The starting design is a nanobody directed at translation initiation factor 1A, and it sits with CDR2 and CDR3 spread over the target's β-strands and adjoining loops. All structures and outcomes described here are computed, not measured.

Target sequence: MSRGHQTQEVRRVRTPRRGEIPGVVEQIMGHGKLKVRCADGHIRLGRIPGKMKKRIWIREGDVVLVKPWEFQSEEKADIVWRYTRTESNWLERKGYLKL

Starting nanobody: EVQLVESGGGVVQPGGSLRLSCAASGFTDNNQPMYWYRQAAGIERELIASILTGGVTYYVDSVKGRFTISRDNSENTMYLQMNSLRAEDTGLYYCARYRPPPPGAPFRPGKIPVYWGQGTLVTVSS

Here is the predicted structure of the unmutated complex.
């Protein structure tokens, strides 16, 4: 019995939760800080949490999710996720990152 | 010289649809984020949709599910498909594109610096 089609792979890619905003890393600032162009029309200083710094390397051009701080929310945020190049390409093709 | 030209505005009934276009010319880097803003009378411009490097899209809640932003990089054109239009969608719609600061400029968090188009008028009235 032949298979007519390969099953389409359903990827589990992190989607933004309430309060999270996607952005593109414009510049690595050092000391766990990033300049992030956020999709809501703000450039923020992004802080990379220490546990994330141990596990992943964030580069210029990466797509990230940020959570703005409660204070200075238009200027500062924490990084909460970094998409791999594969994940961001998949999101682009499939359009699942709808915010 | 760099230029953004919006088109496609007009008068429609509530529940109707319009498709806006933004033609970009004179830019050397076609991967920069682009945005749609709108401005109702007496109100500051508000961002309503964006498309980032890599094609990631973002919408404010008031348009989510009704508007779709897209981009054709081969023609340097961005689009906004607007469905299920409401009276409160009436306004001047601006295309905008990220304007990198000059080399050596200090980092200033806040609103993204952009080049602006001149706007196209959308009127939703019964």
């Amino acid at each position: 019995m032949s298979r007519g089609h390969q099953t389409q792979e359903v990827r589990r890619v992190r989607t933004p939760r309430r309060g999270e905003i996607p952005g593109v890393v414009e510049q690595i600032m050092g000391h766990g800080k990033l300049k992030v162009r956020c999709a809501d029309g703000h450039i923020r200083l992004g802080r990379i949490p220490g546990k994330m710094k141990k596990r992943i390397w964030i580069r210029e051009g990466d797509v990230v999710l940020v959570k703005p701080w409660e204070f200075q929310s238009e200027e500062k945020a924490d990084i909460v996720w970094r998409y791999t190049r594969t994940e961001s390409n998949w999101l682009e093709r499939k359009g699942y990152l709808k915010l | 010289e760099v230029q953004l030209v919006e088109s496609g505005g007009g008068v429609v009934q509530p529940g109707g649809s319009l498709r806006l276009s933004c033609a970009a010319s004179g830019f050397t880097d076609n991967n920069q984020p682009m945005y749609w803003y709108r401005q109702a009378a007496g109100i500051e411009r508000e961002l309503i949709a964006s498309i980032l490097t890599g094609g990631v899209t973002y919408y404010v809640d008031s348009v989510k599910g009704r508007f779709t932003i897209s981009r054709d990089n081969s023609e340097n054109t961005m689009y906004l498909q607007m469905n299920s239009l409401r009276a409160e969608d009436t306004g001047l719609y601006y295309c905008a594109r990220y304007r990198p600061p000059p080399p050596g400029a200090p980092f200033r968090p806040g609103k993204i610096p952009v080049y602006w188009g001149q706007g196209t008028l959308v009127t939703v009235s019964s």

Numbering is sequential along each chain and follows no antibody scheme. CDR2 covers a largely nonpolar target patch comprising P22, V24, A39, V63, L97 and L99. CDR3 pairs with the backbone of target G41 and I43, while CDR1 meets target R37. Each trial changes the binder and is compared with the best design so far, called the reference.

## Trial 1: G54R/V56I

Binder G54 only grazes target S88 and E92, while V56 rests on target P22, V63 and L97. Changing both is predicted to strengthen binding, and the pair enters the reference. R54 forms a salt bridge with E92 on the target helix and touches V63. I56 adds target L99, although binder T57 loses its hydrogen bond to the L97 backbone. Charge pairing and fuller packing may both contribute.

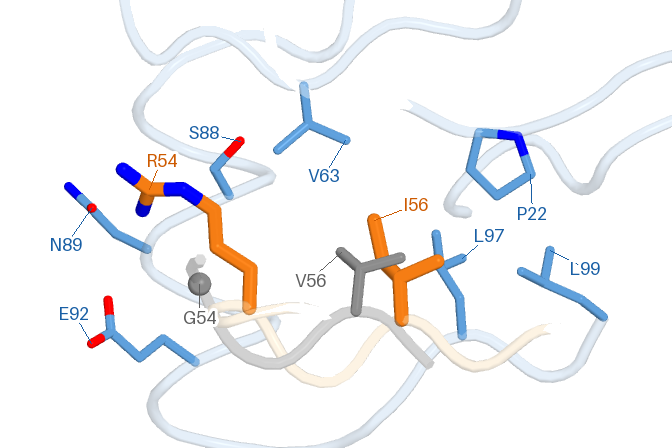
G54R/V56I near target P22, V63, E92 and L99, with old side chains in gray, new ones in orange and target residues in blue. Each close-up shows one of several predicted models, with close polar atoms joined by dashes; only those that persist from model to model count as bonds in the text.

## Trial 2: L52Q

In the reference, binder L52 lies against target A39. Glutamine is expected to help and is carried forward. It is similar in size but polar, and it touches the same alanine, so the contacts do not explain the gain.

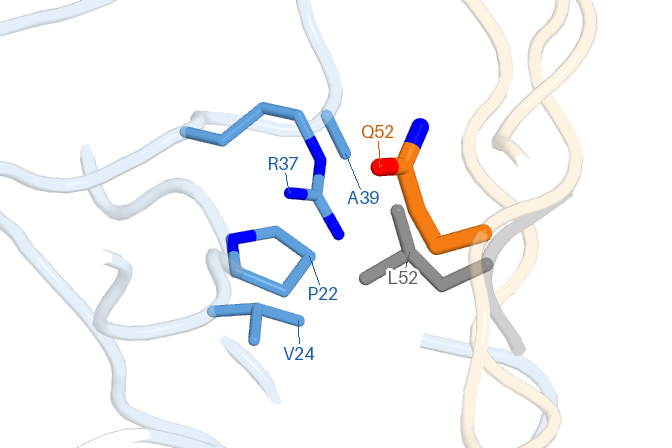
L52Q beside target P22, V24, R37 and A39.

## Trial 3: G55I

Binder G55, in CDR2, has only marginal contact with target Y96 and L97. The predicted effect of isoleucine is strongly negative, and the reference stands. No reliable pose emerges; a β-branched side chain may crowd the site or disfavor a loop conformation open to glycine.

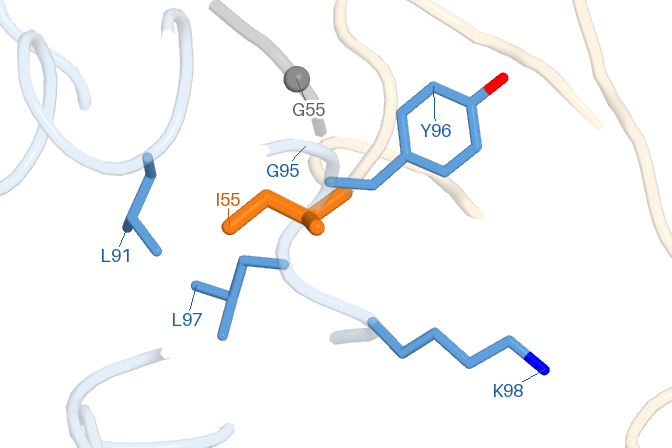
G55I superimposed on the reference pose, near target G95, Y96 and L97.

## Trial 4: P33D/G55N/R108V

Binder P33 leans on target R37, G55 skirts target Y96 and L97, and R108 in CDR3 has no steady partner. Together the changes are predicted to be helpful, and all three are kept. D33 makes a salt bridge with R37, N55 meets target E92, and V108 brushes target I43. Binder Q52 also gains contact with target V24 and a hydrogen bond to the R37 backbone. The new charge pair is a plausible cause, though no change is isolated.

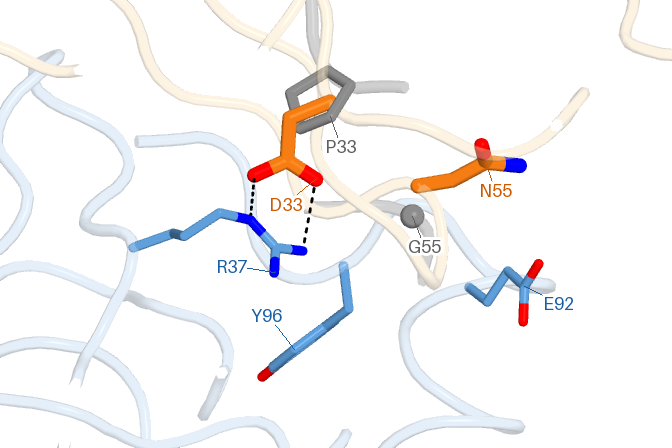
P33D and G55N with target R37, E92 and Y96.

## Trial 5: Q32W/Q52N/Y98W

All three binder positions border target R37: Q32 lightly, Q52 through a bond to its backbone, and Y98 by packing against it while hydrogen bonding to target E26. The combination is expected to hurt badly and is discarded. It cannot be placed with confidence. Two bulky tryptophans and a shorter amide could each disturb the fit around R37.

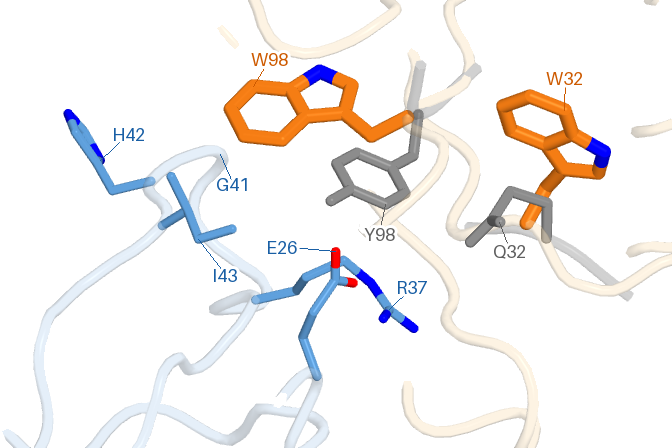
Q32W and Y98W overlaid on the reference pose, with target E26, R37 and I43.

## Trial 6: R54F/N55D

Binder R54 pairs with target E92 and hydrogen bonds to target S88 and N89, while N55 also touches E92. Replacing them is predicted to weaken binding greatly, so neither change is kept. F54 retains only target V63, and D55 scarcely reaches E92. Removing a positive charge while adding a negative one probably suits this glutamate poorly.

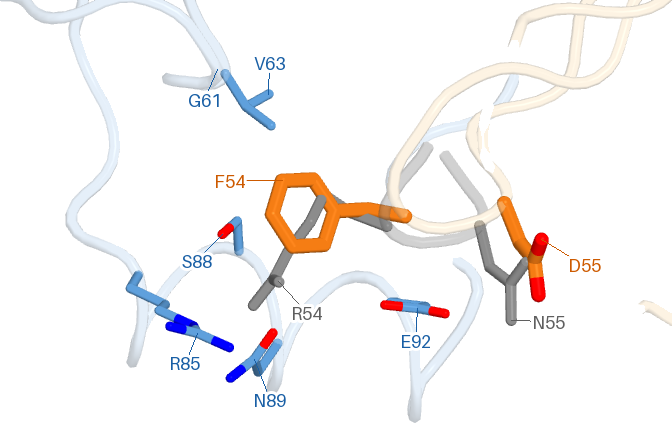
R54F/N55D facing target V63, S88, N89 and E92.

## Trial 7: Q52L/I56V

Binder Q52 contacts target V24, A39 and the R37 backbone, and I56 sits on target P22, V63 and L97. Restoring both starting residues is predicted to be harmless but no improvement, leaving the reference unchanged. V56 keeps the same partners, L52 covers target G23, V24 and A39, and binder T53 gains a hydrogen bond to R37. These contacts may offset the lost glutamine bond.

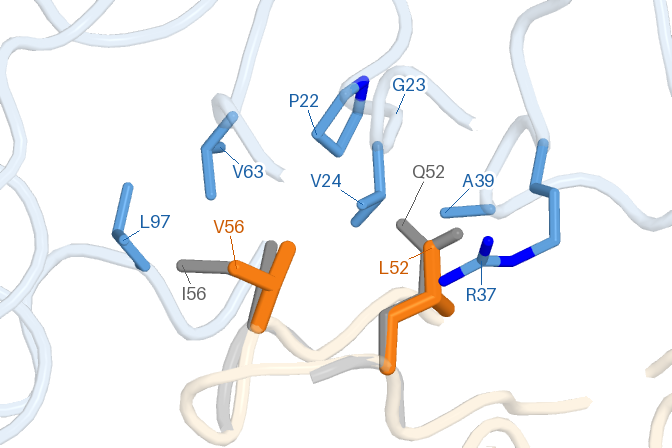
Q52L/I56V among target P22, V24, R37, A39 and V63.

## Trial 8: R54K/Y58V/Y59E

Binder R54 engages the target helix, Y58 lies over target A39, D40 and L99, and Y59 pairs its backbone with that of L99. The predicted effect is large and negative, and the changes are dropped. With no dependable pose, the cause is uncertain, but losing both aromatic rings may undermine packing around L99.

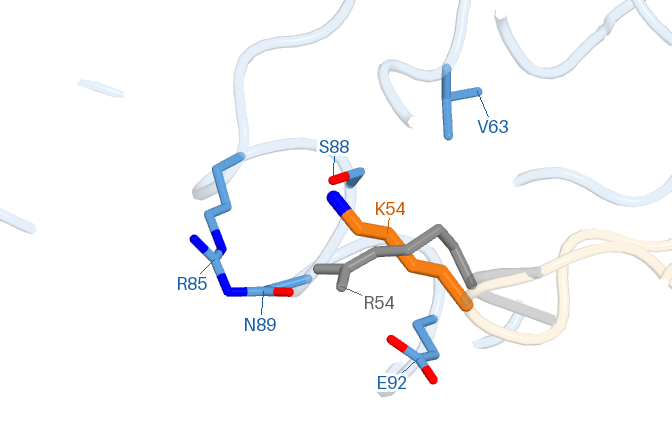
R54K superimposed on the reference pose, near target S88, N89 and E92.

## Trial 9: Q52Y/Y58H/Y59V

Binder Q52 and Y58 share target A39, and both Y58 and Y59 touch target L99. This set is predicted to be very harmful and is not retained. The nanobody adopts a different pose, with Y52 on target E60, H58 at target E26 and Q27, and V59 without a stable contact. The shift suggests that the altered CDR2 no longer fits its original patch.

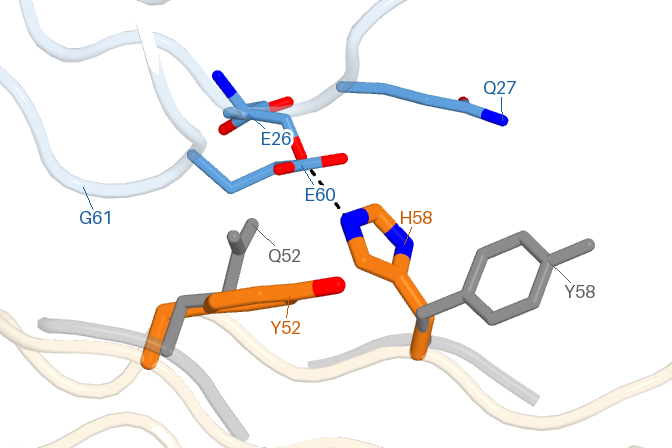
Q52Y and Y58H near target E26, Q27 and E60, with the old binder laid onto the new pose.

## Trial 10: Q32W/I56V/Y98N

Binder Q32 grazes target R37, I56 occupies the nonpolar patch, and Y98 contacts target E26 and R37. Binding is predicted to weaken sharply, and the reference holds. V56 keeps its partners, but neither W32 nor N98 engages the target steadily. Since valine is tolerated in trial 7, the loss of the tyrosine's ring and hydrogen bond is a likelier cause, although W32 may contribute.

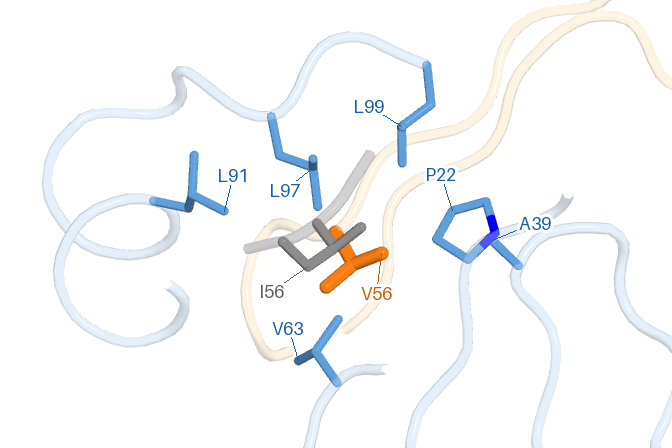
I56V against target P22, V63, L97 and L99.

## Trial 11: D33Q/R54Q

Binder D33 and R54 form salt bridges with target R37 and E92, respectively. Neutralizing both is expected to hurt, so the charged residues stay. Q33 still hydrogen bonds to R37, whereas Q54 touches only target V63, and binder Q52 and T57 lose bonds to the target backbone. Neutral amides appear to be incomplete substitutes for the two charges taken together.

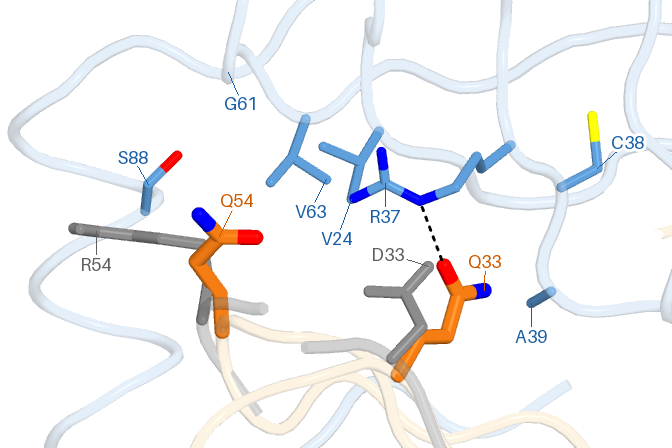
D33Q/R54Q with target R37, V63 and S88.

## Trial 12: R54F

Only binder R54 changes here, giving up its polar links to target S88, N89 and E92. Phenylalanine is predicted to be highly harmful and is rejected. No trustworthy pose is found. The ring cannot make those links, which seem important while the rest of CDR2 stays as it is.

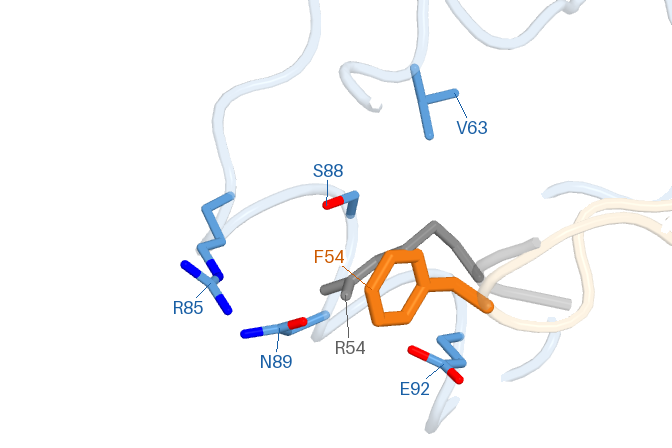
R54F overlaid on the reference pose, beside target V63, S88, N89 and E92.

## Trial 13: R54K/P109H

Binder R54 bonds to the target helix, and P109 in CDR3 rests on target E75. The predicted effect is negative, and both residues remain as they were. K54 preserves the salt bridge to target E92 and the hydrogen bond to N89, but not the one to S88. H109 still meets E75, while binder F107 loses target R44. Lysine's more limited hydrogen bonding or a disturbed CDR3 could be responsible.

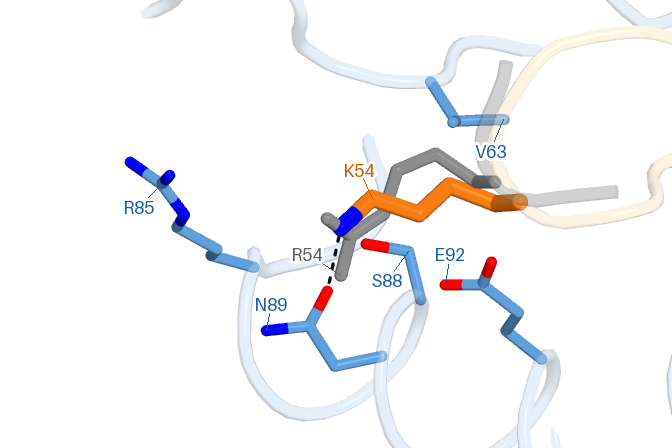
R54K alongside target S88, N89 and E92.

## Trial 14: S50W

Binder S50 hydrogen bonds to the backbone of target A39. Tryptophan is expected to hurt severely, so serine stays. The variant has no convincing pose, probably because a large ring replaces a small hydroxyl where the two proteins come close.

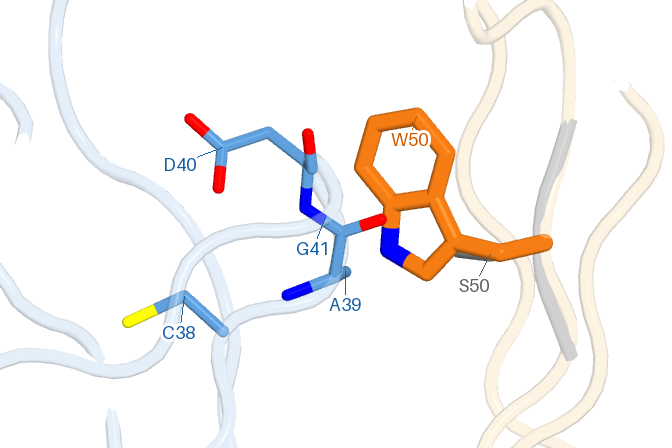
S50W superimposed on the reference pose, at target C38, A39, D40 and G41.

## Trial 15: Q52L/R54F

Binder Q52 bonds to the backbone of target R37, and R54 to target S88, N89 and E92. Making both nonpolar is predicted to be roughly neutral, and the reference is retained. L52 lies on target G23, V24 and A39, while F54 settles against target V63, S88, N89 and E92. This design differs from that of trial 12 only at position 52, so leucine appears to let the ring pack well enough to replace arginine's polar bonds.

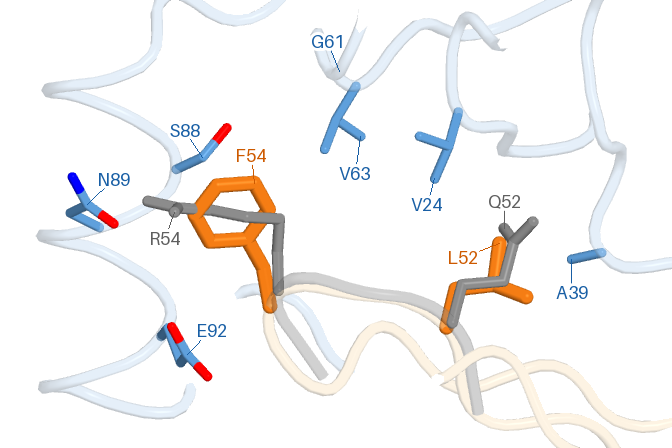
Q52L/R54F with target V24, A39, V63, S88 and E92.

## Trial 16: Y35H/G110Y/I112V

Binder Y35 lightly touches target G41, while G110 and I112 make backbone hydrogen bonds with target I43 and G41, respectively. The changes are predicted to weaken binding substantially and are set aside. The pose is uncertain. Side chains can disrupt backbone pairing indirectly, and a bulky replacement for glycine may do so here, though the other changes cannot be excluded.

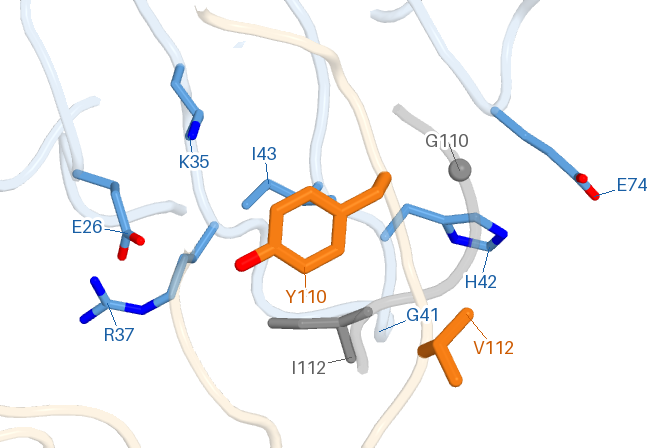
G110Y and I112V overlaid on the reference pose, near target R37, G41 and I43.

## Trial 17: T53W/G110L

Binder T53 sits at the edge of target V24 and R37, and G110 pairs with the backbone of target I43. A strongly negative effect is predicted, and the reference stays. Again no pose is reliable. A second loss involving G110 suggests that CDR3 needs glycine there, but the added tryptophan could also interfere.

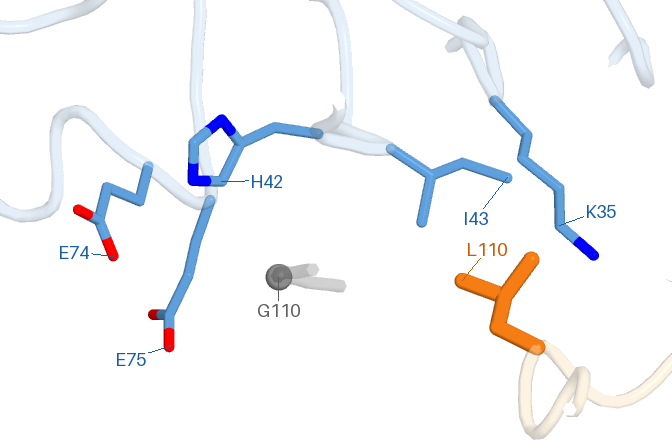
G110L superimposed on the reference pose, beside target H42, I43 and E75.

## The resulting design

The best design is that of trial 4, which carries P33D/L52Q/G54R/G55N/V56I/R108V. Its interface is confidently modelled, and it is predicted to bind far better than the starting nanobody.

Final nanobody: EVQLVESGGGVVQPGGSLRLSCAASGFTDNNQDMYWYRQAAGIERELIASIQTRNITYYVDSVKGRFTISRDNSENTMYLQMNSLRAEDTGLYYCARYRPPPPGAPFVPGKIPVYWGQGTLVTVSS

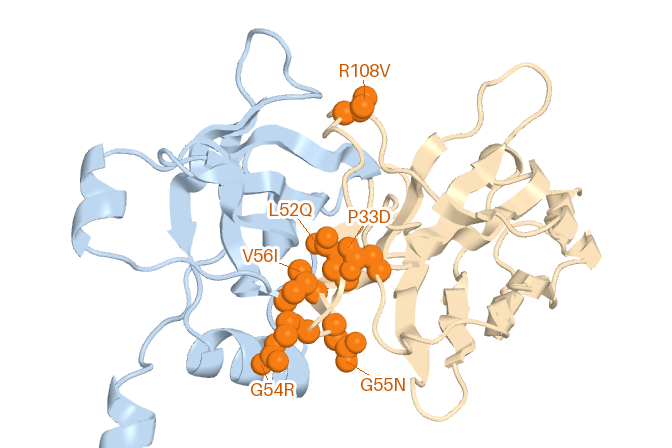
The final complex, with the target in pale blue, the binder in pale orange and side chains that differ from the start as orange spheres.

The predictions favor a binder that covers the nonpolar patch and places complementary charges beside it: aspartate at 33 for target R37, and arginine at 54 for target E92 and its helical neighbors. Position 56 suits isoleucine or valine, and 52 suits glutamine or leucine. Phenylalanine at 54 is tolerated only alongside leucine at 52, so these positions are best chosen together.

The favored designs also keep tyrosines at 58 and 59 against target L99 and at 98 against target E26 and R37, along with the backbone pairing of binder G110 and I112, although this evidence comes from combined changes. Binder F107 packs broadly but is never varied. The clearest things to avoid are bulk in place of serine at 50 and isoleucine at 55, where glycine or asparagine fits. More tentatively, the predictions disfavor a large residue at 110 and an acidic one facing target E92.